User: How can a nanobody grip a site where nonpolar side chains lie among acidic ones, spread over helices and loops? The target is a Mucoromycota protein annotated as a mitogen-activated protein kinase.

Target sequence: MSSMSVQDAVETLSFPYYDQGLKAVAISDRDGVTLVKCLSSTASPSILEQVLPTTFAVANAQASKLGLKKNKSIVSIFGLHQVVQLDQSPLIITMVANAHANTGALLDLGNALKEITQVIVNAMQKQQAGNGGVV

Starting nanobody: QVQLVESGGGLVQAGGSLRLSCAASGFIFGILAVHWYRQAPGKEREWVAAINLITGPTHYADSVKGRFTISRDNAKNTVYLQMNSLKPEDTAVYYCNVLSTDEAGIFNTYWGQGTQVTVSS

The predicted pose of the binder on its target:
């Protein structure tokens, strides 16, 4: 048994999907601060830059006005890429893949990544609770 | 300390089948995924298959797709690798790898000692 980083854990769950067109995975906050970033060997490092987390936060807020309660995910399909983003408040899971990648497989990976993301959220809340009374 | 134990390896003729097992000697909290790797003599360890134990999907390297199946027996807390239509190039030591998280939010990886698979032509 040996410990591993959150970065390595996300990579371990994600790398089997690279053959299915996955290029990048990120976990970030709503302000675009990246906590975890994994890239396939063929992906440009810039593919996950600033556009995706803040854009999702705004878009998801608008989608949640549809009267069906809070929106959970957004899939955006472009000419060469698709972007699958999941809300894991206060964090956002972002996946970038080839446009023709199986969207269902990406949503499945996203749901699995929620378990890792929840560990991060719980650790953040534990840190805040431990610091809440500190002056 | 919990140990992973692979079993089910052996000598088999080309075209034959084997089923490998991966079991833990004790409780592992928060299992996220199980991977199988293999290492042939003089080669780098290579990934073979994975099962996501959160949502259930399975994944395979191109070299084994359609021949190998990874599965889980929840009752026995055991993961299997069913290997069909075996080829001499499948000869290797096979390792299971477990990714888990503990209650403190630390991620852990566990490796077994491996089980030898030999496929004769």

Model: It has to cover nonpolar surface while leaving charged and polar groups either a partner or access to water. Every structure and binding outcome here is predicted rather than measured. Swaps are always in the binder, whose residues are numbered sequentially rather than by an antibody scheme.

User: What happens with L to F at position 32 and I to T at position 106?

Model: L32 in CDR1 rests against target E115 and I116, while I106 in CDR3 grazes target S3. The pair is predicted to destabilize the complex greatly, so the starting design stays. No reliable bound arrangement emerges, and this mutant cannot show which swap is responsible.

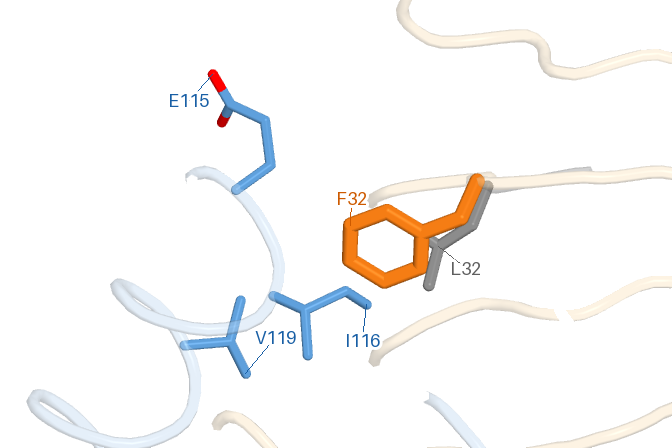
L to F at position 32 beside target E115, I116 and V119, with the old side chain gray, the new one orange and target residues blue. Only one of the repeated predictions is pictured each time, with dashes for its possible hydrogen bonds; only those that persist from model to model count as bonds in the text.

User: And G to K at position 30?

Model: G30 in CDR1 has no lasting contact with the target. Predicted affinity rises, making this the best design so far. K30 forms a salt bridge with target E115, and that charge pairing probably explains the gain. Elsewhere, binder K65 gains a salt bridge to target D19, while binder H59 loses its hydrogen bond to target Y17.

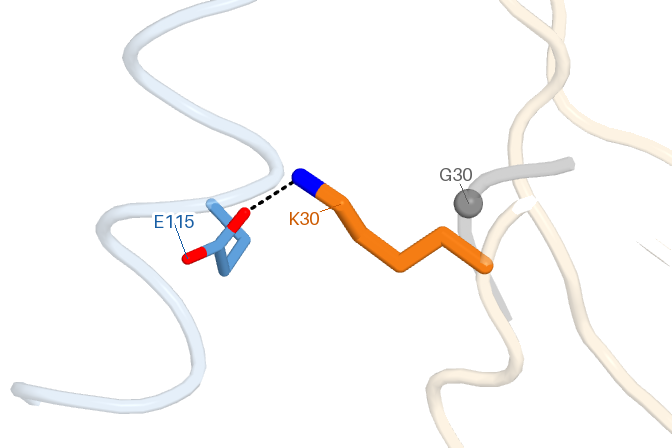
G to K at position 30, with target E115.

User: With K30 in place, what about P to A at position 57?

Model: P57 in CDR2 only brushes target Y17 and D108. The swap is predicted to be harmless, but is not kept. Alanine still skims Y17, and such light contact suggests there is little to lose.

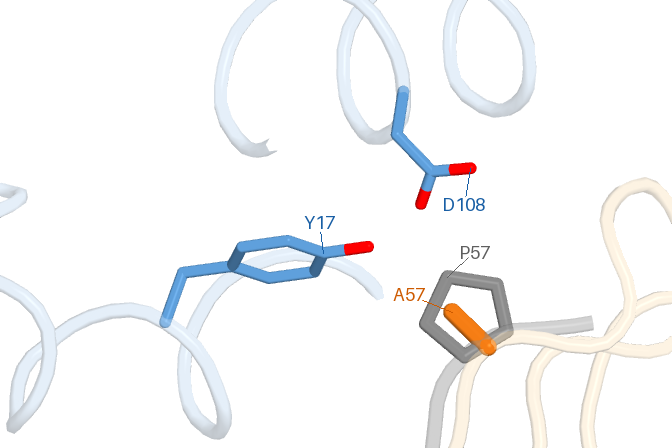
P to A at position 57, near target Y17 and D108.

User: What does I to L at position 54 do?

Model: I54 in CDR2 lies against target A112 and E115. The modelled interaction gets weaker, so isoleucine stays. Leucine touches the same residues, though binder T55 loses contact with target A112. Its different branching may fit this helix less comfortably.

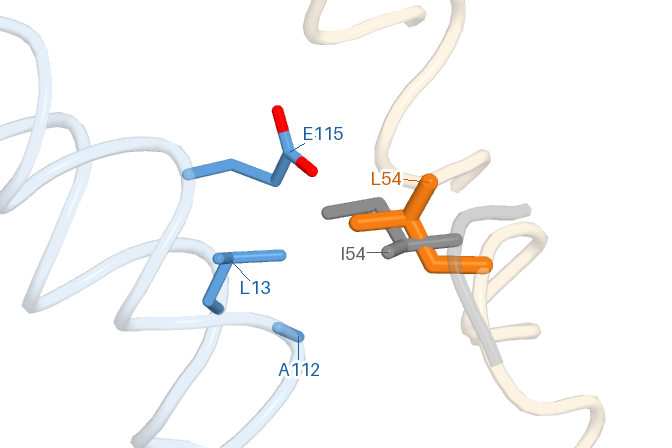
I to L at position 54, with target L13, A112 and E115.

User: And I to Q at position 54?

Model: This replaces the same isoleucine against target A112 and E115. Predicted affinity holds about level, and the swap is set aside. Glutamine hydrogen-bonds to the backbone of A112, which may compensate for lost nonpolar contact.

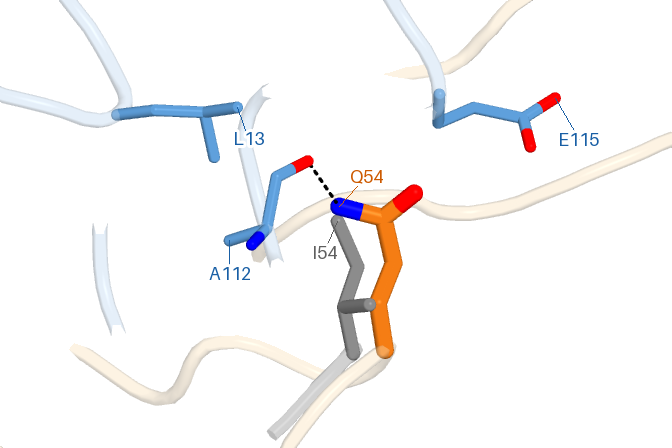
I to Q at position 54, with target L13, A112 and E115.

User: How does F to Q at position 107 fare?

Model: F107 in CDR3 nestles among target M4, V6, A9, I116 and V119, and its backbone hydrogen-bonds to that of M4. Predicted affinity falls sharply, so phenylalanine stays. Glutamine keeps the backbone bond but fits closely against only A9 and I116, and binder H35 loses its hydrogen bond to target T12. A polar amide probably suits this greasy pocket poorly.

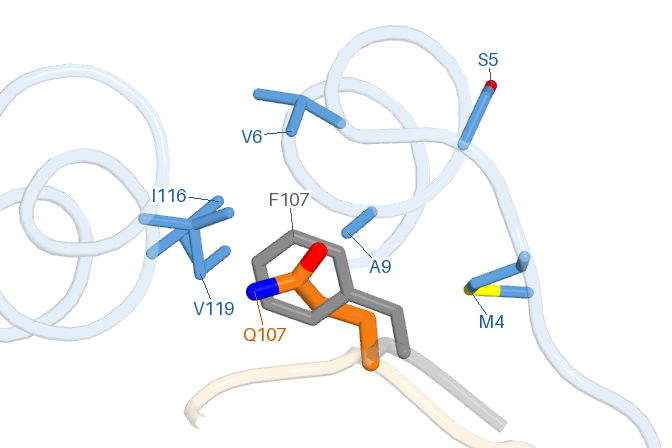
F to Q at position 107, among target M4, V6, A9, I116 and V119.

User: What about T to L at position 109?

Model: T109 in CDR3 pairs backbone to backbone with target S2 and touches target M4. The swap is predicted to be harmful and is dropped. Leucine preserves both contacts, so they do not explain the decline. The loss of the salt bridge between binder K65 and target D19 may contribute.

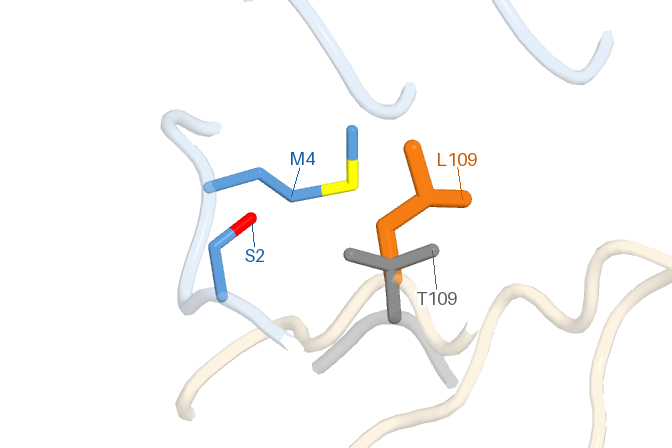
T to L at position 109, beside target S2 and M4.

User: And T to M at position 55?

Model: In the best design so far, T55 in CDR2 meets target N111 and A112. The modelled interaction is about as strong as before, and threonine remains. Methionine lies against target D108 and N111, apparently trading one contact for another.

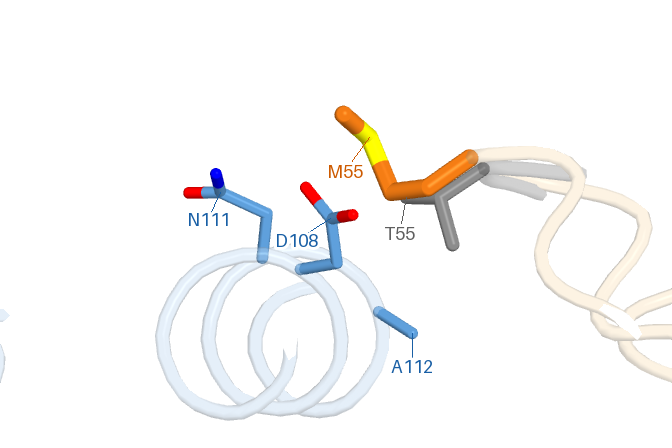
T to M at position 55, with target D108, N111 and A112.

User: What if K to G at position 30 comes with F to L at position 107?

Model: K30 pairs with target E115, and F107 fills the nonpolar pocket. Predicted affinity hardly moves, and neither swap is adopted. Glycine gives up the salt bridge, while leucine reaches the same pocket residues as phenylalanine. Leucine thus seems adequate in this setting, though the contacts leave it unclear why losing the bridge brings no net cost.

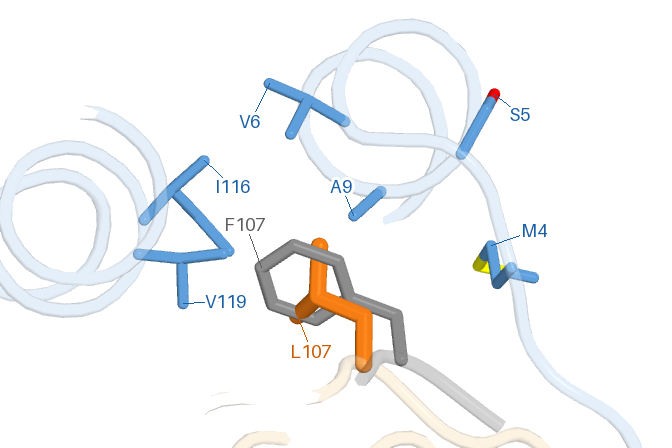
F to L at position 107, among target M4, V6, A9, I116 and V119.

User: How about A to S at position 33 with P to A at position 57?

Model: A33 in CDR1 grazes target L13, and P57 skims target Y17 and D108. The pair is predicted to be harmless and is not carried forward. Serine brushes target T12 and L13, and alanine keeps proline's faint contacts, so both probably contribute little.

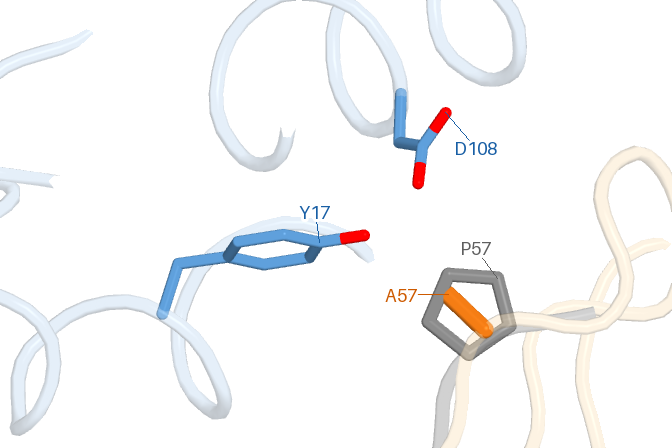
P to A at position 57, beside target Y17 and D108.

User: And L to Y at position 99 with F to L at position 107?

Model: L99 in CDR3 sits against target M4, A9, T12 and L13, adjoining the pocket that holds F107. The modelled interaction gets far weaker, and both swaps are dropped. The mutant has no dependable placement on the target. Tyrosine may crowd this nonpolar patch, but its effect is not isolated.

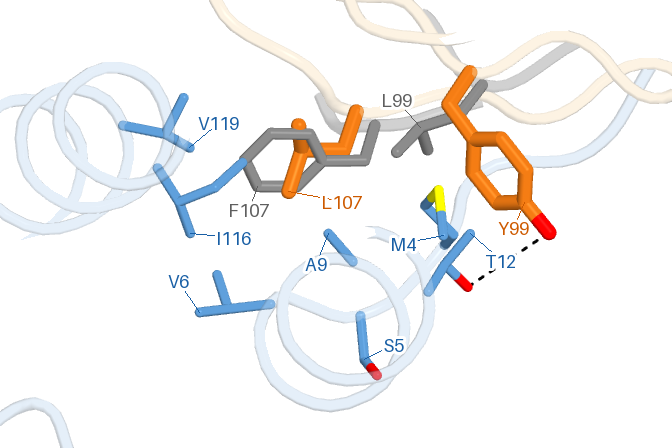
L to Y at position 99 and F to L at position 107, with target M4, A9, T12, I116 and V119.

User: What of L to Q at position 99 with T to S at position 109?

Model: L99 covers that same patch, and T109 contacts target S2 and M4. Predicted affinity falls, so neither swap stays. Serine retains threonine's contacts. Glutamine hydrogen-bonds to the backbone of target A9 and touches T12, but no longer leans on M4 or L13. Lost nonpolar contact is a plausible cause, although serine could share the blame.

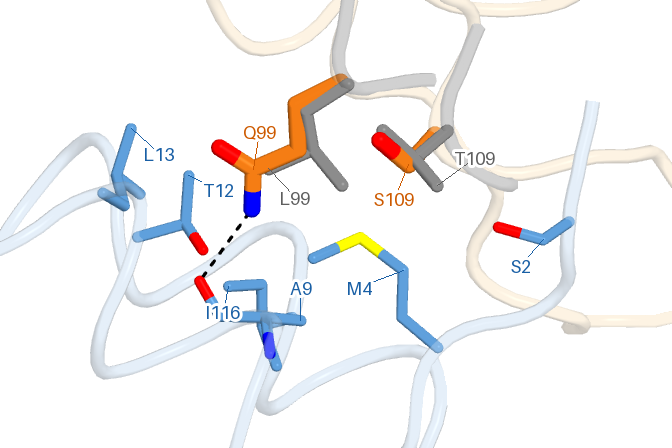
L to Q at position 99 and T to S at position 109, with target S2, M4, A9, T12 and L13.

User: What about H to V at position 59 with F to W at position 107?

Model: H59 in CDR2 lies against target P16 and Y17, hydrogen-bonding to the P16 backbone and to target Q20. F107 occupies the pocket. The pair is predicted to be very harmful and is discarded. There is no trustworthy bound structure to inspect. Valine's side chain cannot form hydrogen bonds and tryptophan may be too bulky, so either could matter.

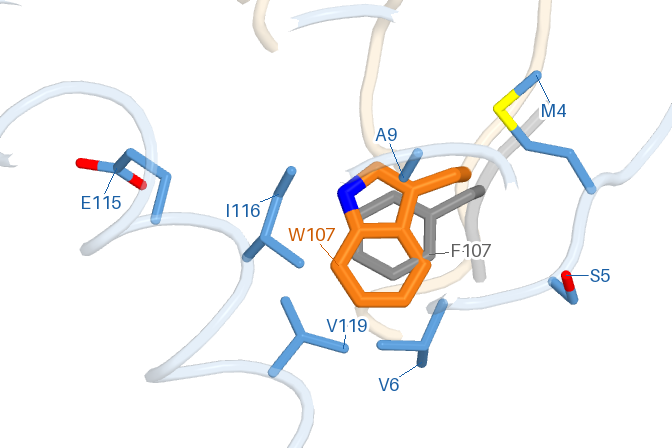
F to W at position 107, among target M4, V6, A9, I116 and V119.

User: What does L to F at position 32 do alone?

Model: In the best design so far, L32 only grazes target L13, E115 and I116. The swap is predicted to stabilize the complex, and F32 is carried forward with K30. The ring settles against E115 and I116, probably filling space that leucine leaves open, and binder N52 gains a hydrogen bond to target Y17. This casts suspicion on I to T at position 106 in the earlier pair, although that mutant also lacks K30.

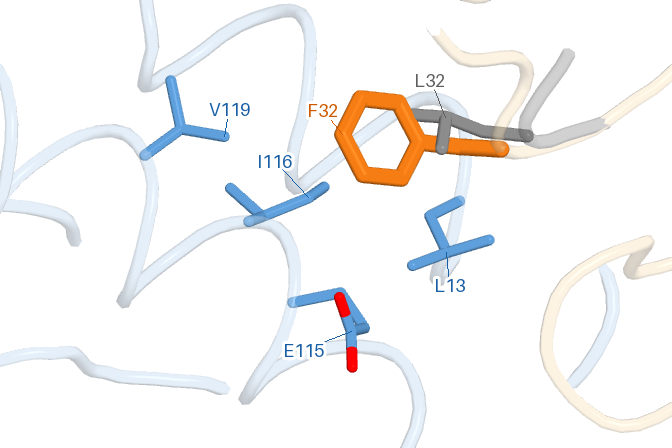
L to F at position 32, with target L13, E115, I116 and V119.

User: From there, what about E to G at position 103 with F to L at position 107?

Model: E103 in CDR3 brushes target K126, while F107 now reaches target I120 as well as its usual pocket. Predicted affinity falls steeply, and both are rejected. Glycine makes no lasting contact. Leucine keeps the backbone bond but loses close contact with target M4, A9 and I120 through its side chain. An underfilled pocket, a more flexible loop or both may be responsible, since leucine is tolerated in another combination.

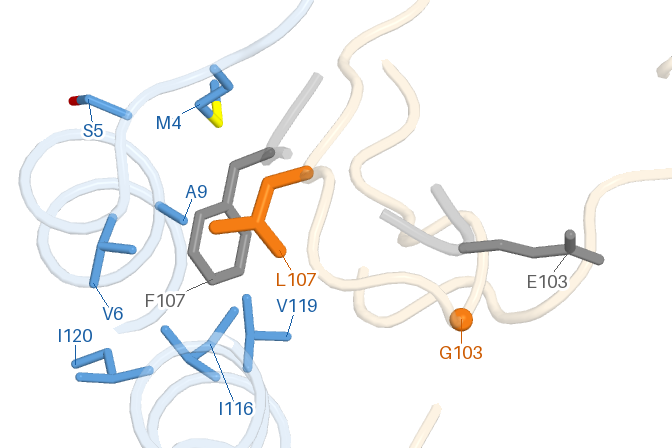
E to G at position 103 and F to L at position 107, with target M4, V6, A9, I116, V119 and I120.

User: And L to M at position 53 with T to V at position 101?

Model: L53 in CDR2 has no persistent target contact, and T101 in CDR3 just reaches target V119. The modelled interaction gets stronger, so both join the best design so far. M53 still makes no regular contact, whereas V101 presses against V119, and binder K30 lies more snugly against target E115. Replacing a hydroxyl with a methyl beside a nonpolar residue is the likelier explanation, but neither swap is tested alone.

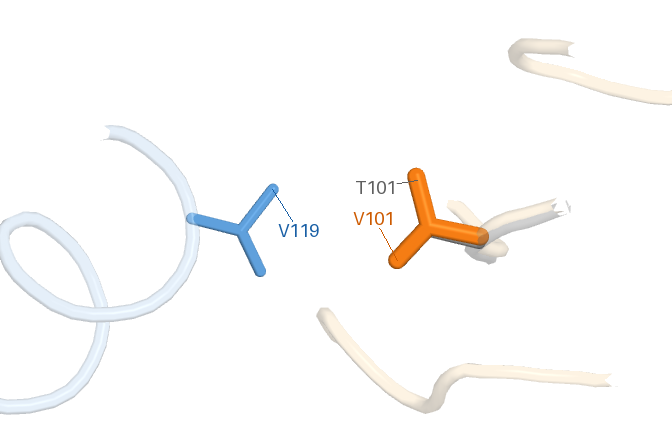
T to V at position 101, beside target V119.

User: How does T to N at position 109 fare?

Model: T109 still bonds to the backbone of target S2 and touches target M4. Predicted affinity is essentially unchanged, and threonine stays. Asparagine keeps both contacts, but so does leucine, so a compact polar side chain may be preferred for reasons the contacts do not reveal.

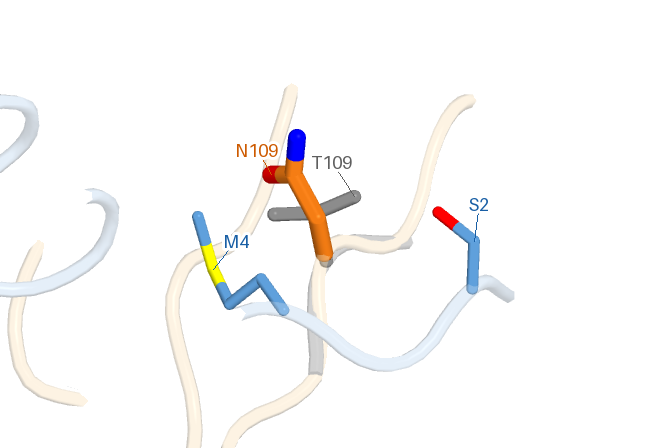
T to N at position 109, with target S2 and M4.

User: What about I to R at position 54 with T to K at position 55?

Model: I54 rests on target A112 and E115, and T55 now touches and hydrogen-bonds to target D108. The pair is predicted to destabilize the complex and is not kept. Arginine contacts target N111, A112 and E115, forming a salt bridge with E115, but lysine scarcely reaches D108 and binder K30 loses its snug fit against E115. Those losses may outweigh the new bridge.

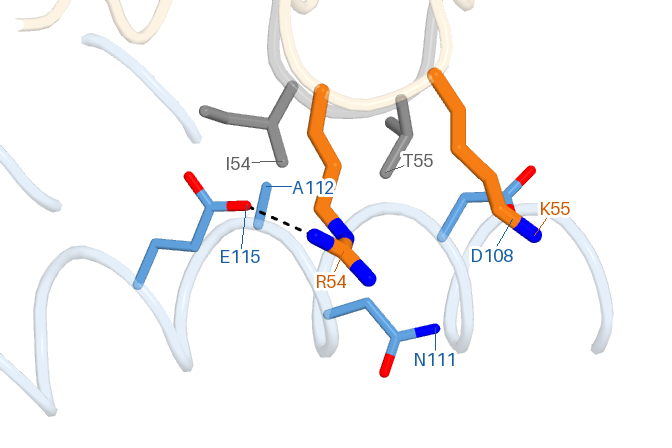
I to R at position 54 and T to K at position 55, with target D108, N111, A112 and E115.

User: Which design is best overall?

Model: It combines G to K at position 30, L to F at position 32, L to M at position 53 and T to V at position 101. Its predicted affinity is far above that of the start, and its interface is modelled with confidence.

Final nanobody: QVQLVESGGGLVQAGGSLRLSCAASGFIFKIFAVHWYRQAPGKEREWVAAINMITGPTHYADSVKGRFTISRDNAKNTVYLQMNSLKPEDTAVYYCNVLSVDEAGIFNTYWGQGTQVTVSS

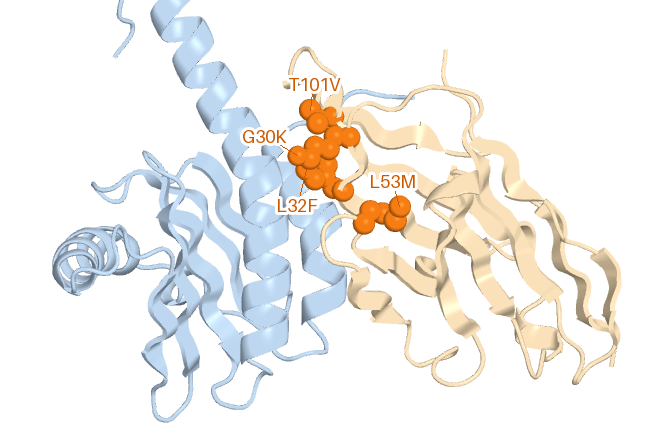
The whole final complex, with the target pale blue, the binder pale orange and side chains that differ from the start as orange spheres.

User: So what does this target want from a binder?

Model: The predictions favor a nonpolar core supplied by CDR3: F107 in the pocket of target M4, V6, A9, I116 and V119, L99 against target A9, T12 and L13, and probably V101 against target V119. The backbones of binder positions 107 and 109 hold the target's N-terminal stretch. In CDR1, they favor a positive K30 paired with target E115 and an aromatic F32 against target E115 and I116.

Around that core, binder H35, W47 and H59 cover the target's F15 to Y17 stretch. Binder H35, N52, T55 and H59 hydrogen-bond to target T12, Y17, D108 and Q20 respectively, and binder K65 pairs with target D19. The binder appears to tolerate Q54, M55, A57 or N109.

The predictions argue against glutamine at binder position 107 and leucine at 54 or 109. With less certainty, because the swaps come in pairs, they also disfavor tyrosine or glutamine at 99, tryptophan at 107, valine at 59, glycine at 103 and threonine at 106, and leucine at 107 is an unreliable substitute. Positive charge needs careful placement even beside acidic residues: it is predicted to be helpful at position 30 but harmful at 54 and 55 together.